The target is the archaeal TATA-box-binding protein.

Target sequence: MKRINFRIENIVASANLGMELDLYTLGKKLANVEYEPEQFPGAILKLRNPRASLLLFKNGKIICTGCRTEKEVRKAINQAVAILRKAQKK

Starting nanobody, numbered sequentially along the chain: QVQLQESGGGLVQAGGSLRLSCTASGRISSIFAVGWFRQAPGKEREFVATVNLIVDTTDYADSVKGRFTISRDNAKNTVYLQMNSLKPEDTAVYYCAAKLIRNILSLGRWDYWGQGTQVTVSS

This is the structural model for those sequences.
Amino acid sequence: MKRINFRIENIVASANLGMELDLYTLGKKLANVEYEPEQFPGAILKLRNPRASLLLFKNGKIICTGCRTEKEVRKAINQAVAILRKAQKK
Amino acid sequence: QVQLQESGGGLVQAGGSLRLSCTASGRISSIFAVGWFRQAPGKEREFVATVNLIVDTTDYADSVKGRFTISRDNAKNTVYLQMNSLKPEDTAVYYCAAKLIRNILSLGRWDYWGQGTQVTVSS
């Protein structure tokens, strides 16, 4: 069989962060979070390294997109957890 | 190309219940979320409820929380809106809409819309 080369252009991954998210507060505190609940009940967190966008739901489920490798997905999710936990501290 | 068909609307007295259905056909594998919206005469269309088909999360407008429940039957490619404890202010045309995966990051973009089903709640 002839080898067919391919390239992963985008990975869409879901995860459960195991924590509730206060999307209103996150959107107010974080410049890289977009939240428009009258249009859609999720918020978007944008990351630069790796370049990724994460759709956040209030129950802690997320969808990570924009990564091209599993390693980048893991890095993006770990980064998001750190950012979100810091932003939600009292 | 996705087609959405609503059904289940009608006339009901205040305090009553209705269940709306939204059946999807066409290239449905690309659908990321399904939402219900409503538009009363003279008002802007407003969000009612949504279900995400990847992570199974649901959400509701504050005005319907506790009274409306969104659910789905994947075998039938159908999303339901169970509307309980209906009030006259729930009177509107109800639309289902589909959001495609490719537009996941455009929060306000809903790519396909049904034709709507009338719900009238009499006092």

All structures and binding outcomes below were computed, and none was measured in the lab.

## Round 1: T57R and W110N

The binder bearing T57R in CDR2 and W110N in CDR3 was predicted to fall far short of its parent, the starting design. T57 had rested against target F57 and K61, while W110 lay against target F40 and hydrogen-bonded to the Q39 backbone. The variant could not be placed reliably. Putting a positive charge near K61 or removing the aromatic ring could each have been costly.

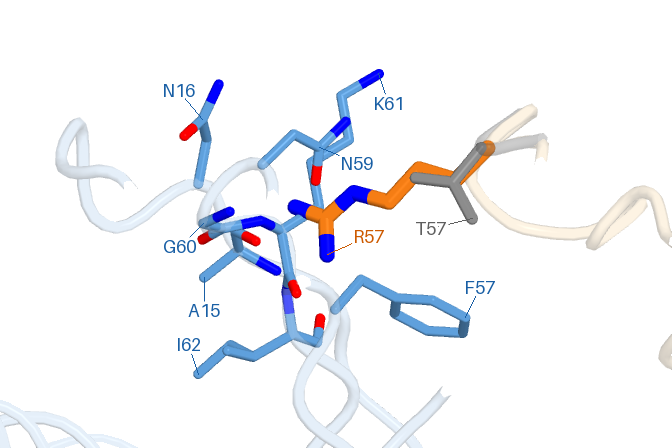
T57R laid onto the parent's pose near target F57, N59 and K61, with the old side chain gray, the new one orange and target residues blue. Only one of the repeated predictions is pictured each time, with dashes for its possible hydrogen bonds; the text follows the consensus of the predictions, so the two can differ.

## Round 2: N52S and G108I

Given N52S in CDR2 and G108I in CDR3, the binder was expected to bind worse. N52 had contacted target F57, and the G108 backbone had hydrogen-bonded to target Q39. Serine shortened one side chain and isoleucine added bulk where there had been none, but the pose was too uncertain to implicate either.

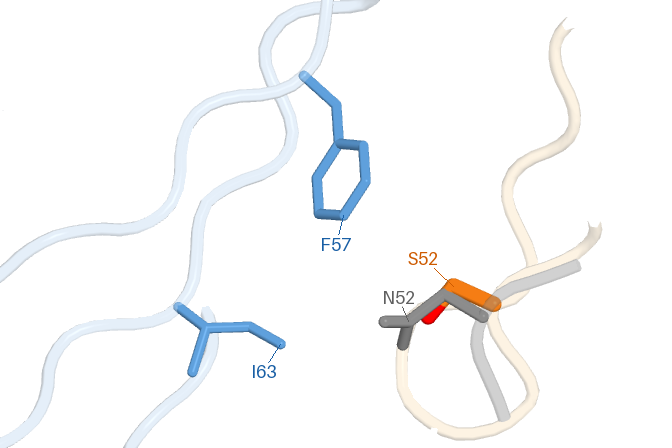
N52S beside target F57 and I63.

## Round 3: L105F and G108S

Compared with the parent, the binder carrying L105F and G108S in CDR3 showed a loss of predicted affinity. L105 had sat against target strand residues I44 and S53. No dependable pose emerged, so a poorly fitting ring could not be distinguished from the cost of replacing glycine.

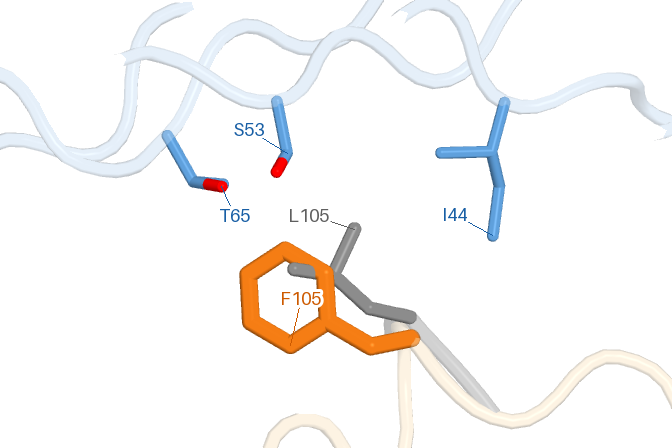
L105F beside target I44, S53 and T65.

## Round 4: L105S and L107F

The binder with L105S and L107F in CDR3 underperformed the parent in the prediction. L107 had nestled among target E34, E36, F40 and I44, sharing I44 with L105. Shrinking one leucine and enlarging the other may have spoiled that joint fit, although the new arrangement remained unresolved.

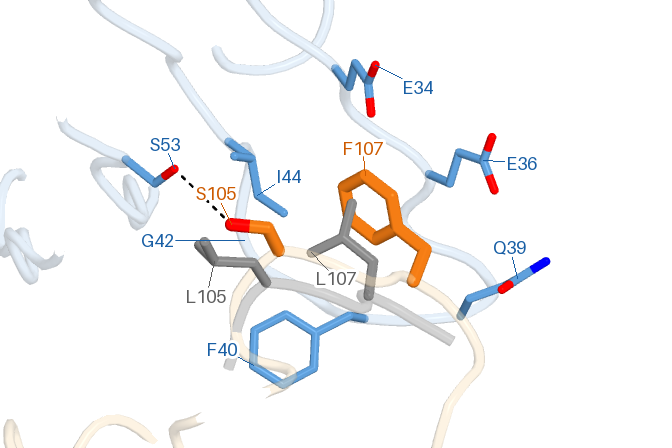
L105S and L107F among target E34, E36, F40, I44 and S53.

## Round 5: T57I and G108S

With T57I and G108S, the model again expected weaker binding and found no convincing pose. Isoleucine removed the hydroxyl from the binder residue facing target F57 and K61. Its own effect was unclear, since serine also replaced the glycine that bonded to target Q39.

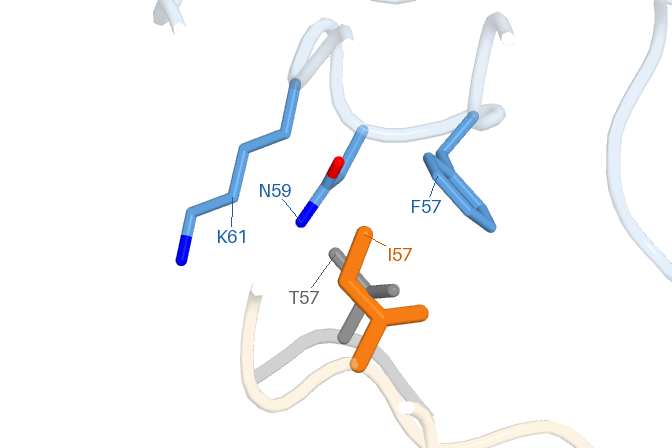
T57I beside target F57, N59 and K61.

## Round 6: G108T

G108T alone lowered predicted affinity relative to the parent. The pose was uncertain, leaving the fate of the backbone bond to target Q39 unknown. Isoleucine, serine and threonine here had all appeared in weaker designs, suggesting that the loop needed glycine's small size or backbone freedom.

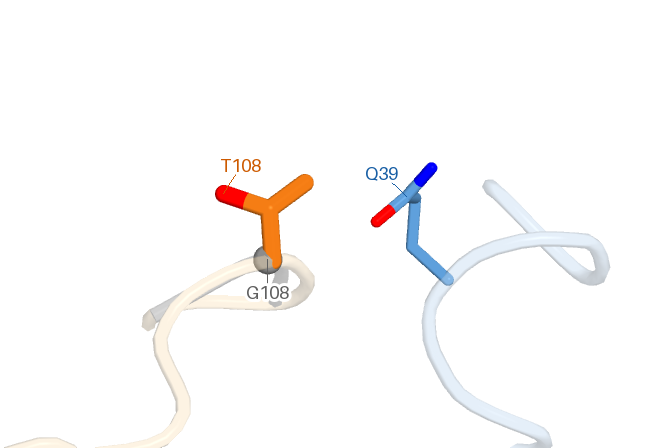
G108T beside target Q39.

## Round 7: N103S and I104E

The binder bearing N103S and I104E in CDR3 was predicted to outperform the parent. N103 had made no consistent contact, whereas S103 grazed target N10, S53, T65 and G66. Position 104 traded hydrophobic contact with target L55 and I63 for salt bridges to K46 and R51, and binder R102 gained a backbone hydrogen bond to target T65. Charge pairing or a resettled loop may have helped, but neither substitution was isolated. Both entered the new parent.

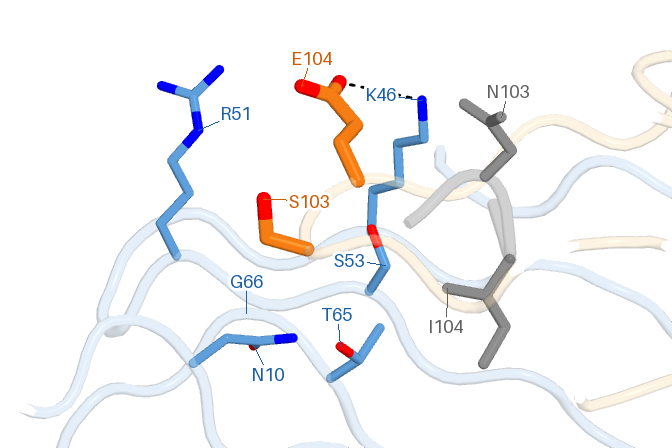
N103S and I104E near target K46, R51, S53 and T65, with the old binder laid onto the new pose.

## Round 8: S103A and L105K

Adding S103A and L105K was expected to make binding much worse. In this parent, S103 touched the target only lightly, while L105 contacted target I44, S53 and T65 and made a backbone hydrogen bond to S53. The variant had no trustworthy pose. A charge against hydrophobic I44 was a plausible cause, though the lost serine hydroxyl could also have mattered.

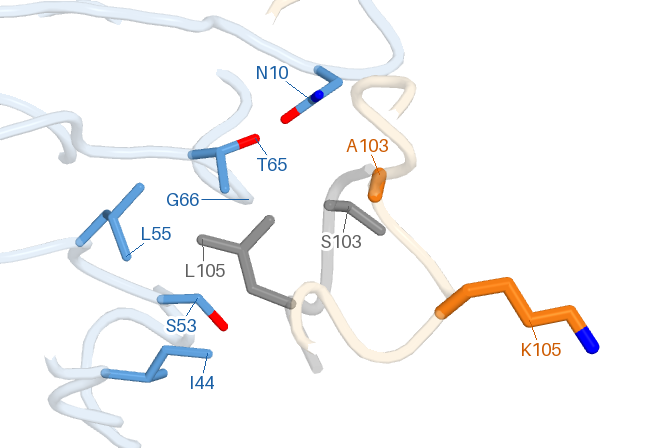
S103A and L105K laid onto the parent's pose near target N10, I44, S53 and T65.

## Round 9: E104M

Against the parent, the binder carrying E104M showed a gain in predicted affinity. Methionine gave up the salt bridges to target K46 and R51 and settled against V12 and T65. Binder F47 gained contact with target P41, while binder A33, T57 and I101 lost contact with target F40, F57 and V12, respectively. The salt bridges were therefore dispensable, and a flexible, unbranched hydrophobic chain apparently suited the strand surface. M104 was carried forward.

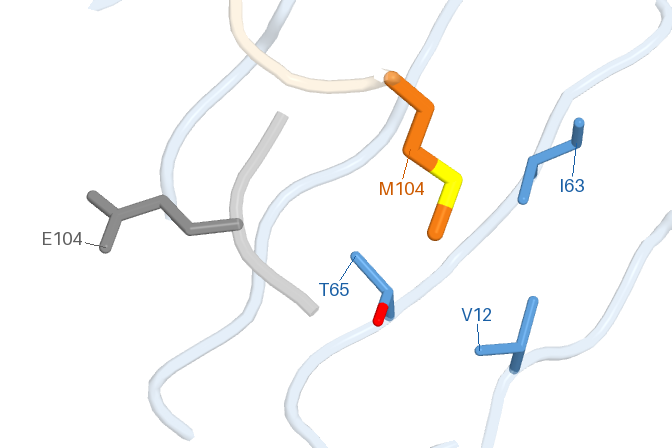
E104M near target V12, I63 and T65, with the old binder laid onto the new pose.

## Round 10: T50S

The binder with T50S in CDR2 beat the parent in the prediction. Threonine had pressed against target P41, which serine only brushed. The contacts did not explain the gain, although removing a methyl group may have eased crowding. S50 was retained.

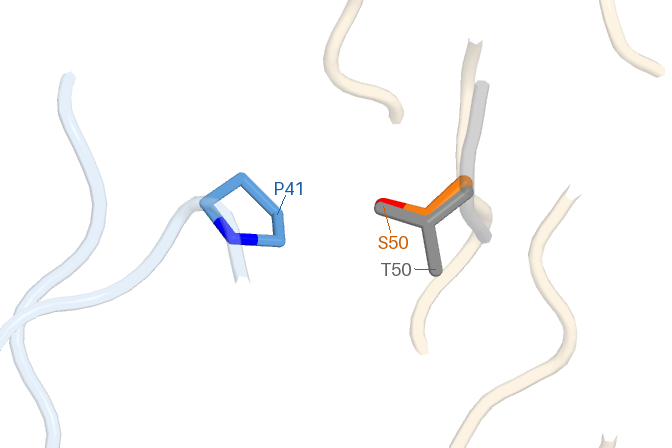
T50S beside target P41.

## Round 11: N52I

Given N52I, the binder was expected to bind about as well as the parent. Isoleucine kept asparagine's contact with target F57 and also reached F40, but binder V55 lost contact with F57. Those changes may have offset each other. The parent stayed as it was.

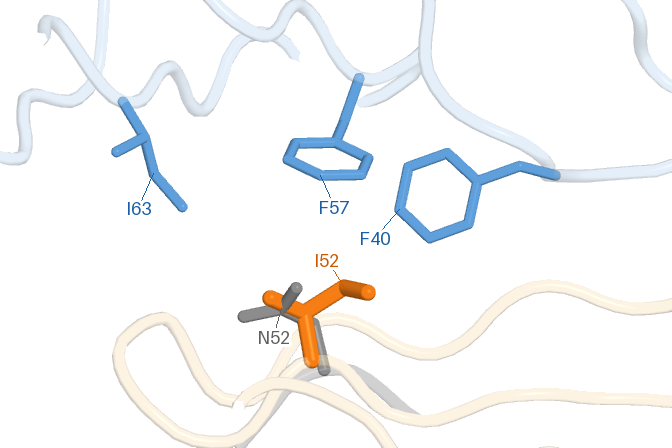
N52I near target F40, F57 and I63.

## Round 12: S50R

S50R brought a large loss of predicted affinity. Serine had just skimmed target P41, and the arginine variant could not be positioned with confidence. With serine favored over threonine and arginine strongly disfavored, this site seemed to have little room.

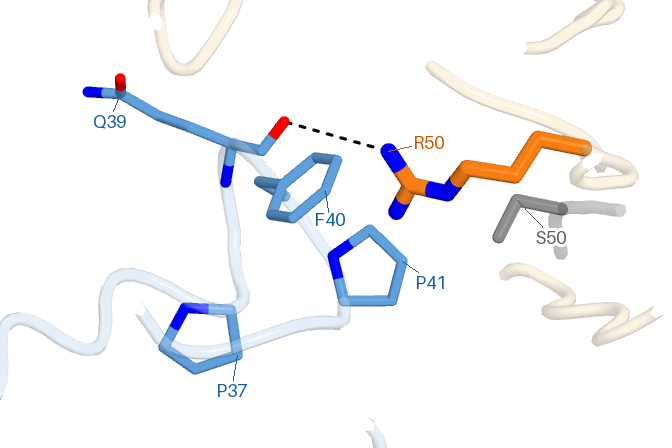
S50R near target P37, Q39, F40 and P41.

## Round 13: D59F

The binder bearing D59F in CDR2 was predicted to fare far worse than the parent. Phenylalanine kept aspartate's contact with target P41 and added F57, while binder N52 lost its contact with F57. The ring may have displaced N52. It also removed a negative charge near target K58, although the starting design's salt bridge between D59 and K58 was already absent in this parent.

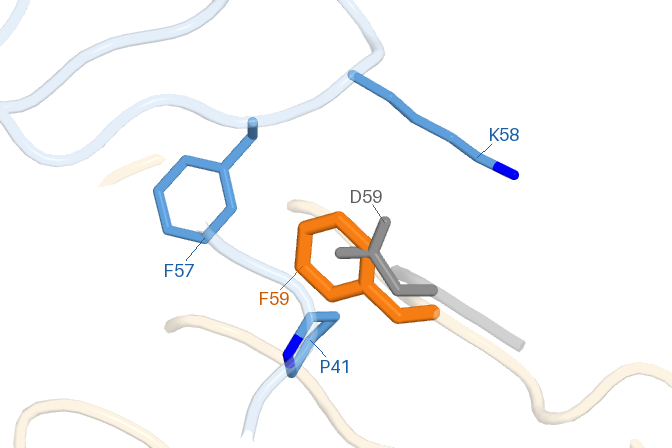
D59F near target P41, F57 and K58.

## Round 14: F32L

With F32L in CDR1, the model expected essentially unchanged binding. Phenylalanine had lain against target L55 and I63, which leucine only grazed. Binder M104 shifted its contact from target V12 to I63, possibly compensating for the smaller side chain. The parent kept F32.

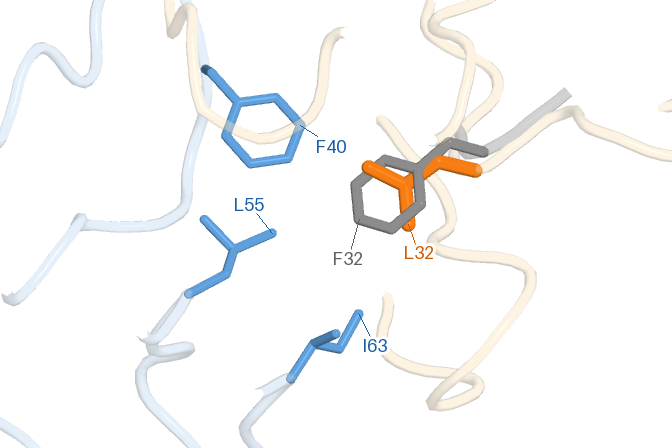
F32L near target F40, L55 and I63.

## Round 15: L105S and L107Y

Relative to the parent, the binder carrying L105S and L107Y showed a steep drop in predicted affinity. S105 retained only faint contact with target I44 and S53 and brushed K46 and T65. Y107 kept leucine's contacts with target E34, Y35, E36, F40 and I44 and added hydrogen bonds to the E36, F40 and G42 backbones. However, binder G108 lost its bond to target Q39. The new bonds apparently could not offset the losses, and the pair left open which substitution was responsible.

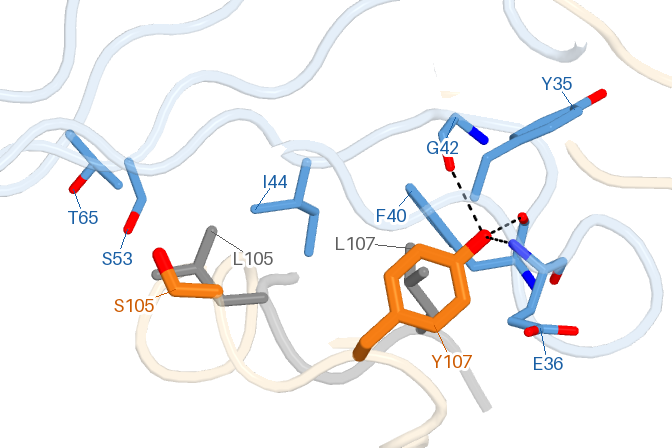
L105S and L107Y among target Y35, E36, F40, G42, I44 and S53.

## Round 16: N52I and V55I

The binder bearing N52I and V55I in CDR2 was predicted to outperform the parent. I52 again contacted target F40 and F57. I55 preserved valine's contacts with target F57, K61 and I63 and its backbone hydrogen bond to K61. Because N52I alone had made little difference, the gain pointed to V55I, alone or in partnership with I52. Its extra carbon may have maintained the F57 contact that valine lost in round 11. Both substitutions were kept.

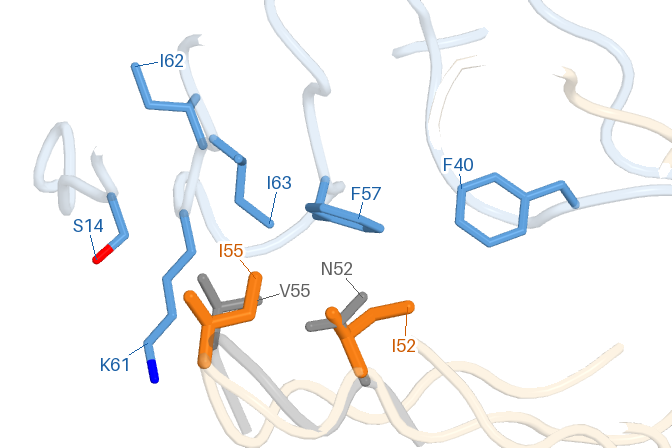
N52I and V55I near target F40, F57, K61 and I63.

## The final design

The best design came from round 16 and differed from the start by T50S, N52I, V55I, N103S and I104M. It had a confidently modelled interface and was predicted to bind far better than the starting nanobody.

Final sequence: QVQLQESGGGLVQAGGSLRLSCTASGRISSIFAVGWFRQAPGKEREFVASVILIIDTTDYADSVKGRFTISRDNAKNTVYLQMNSLKPEDTAVYYCAAKLIRSMLSLGRWDYWGQGTQVTVSS

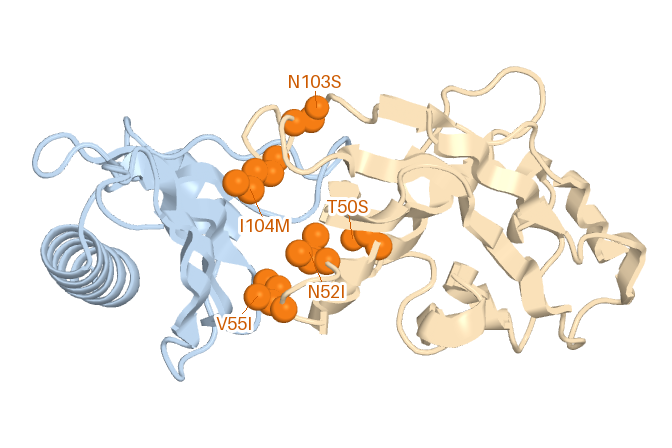
The final complex, with the target pale blue, the binder pale orange and side chains that differ from the start as orange spheres.

## What this target wants

The predictions favored hydrophobic coverage of the target's strands and of its loop around F40 and P41. In CDR2, that meant isoleucines at 52 and 55 against target F57, with I52 reaching F40 and I55 joining I54 at target I63. In CDR3, it meant methionine at 104 over target V12, L55 and T65, and leucines at 105 and 107 sharing target I44. Binder F32 covered target L55 and I63, though leucine served about equally well.

Around the target loop, the favored design kept G108 and W110 hydrogen-bonded to Q39, K99 and W110 against F40, and F47 and D59 against P41, with a small serine at 50 nearby. Binder T57 contributed a hydrogen bond to target N59. Serine at 103 came with an improved design but was never tested alone.

The clearest things to avoid, according to the predictions, were a long charged side chain at binder position 50, an aromatic ring at 59 and replacement of G108. Every design that altered T57, L105, L107 or W110 also fared worse, though always with a second substitution present. Extra contacts or hydrogen bonds did not guarantee a predicted gain, particularly when a neighboring interaction was lost.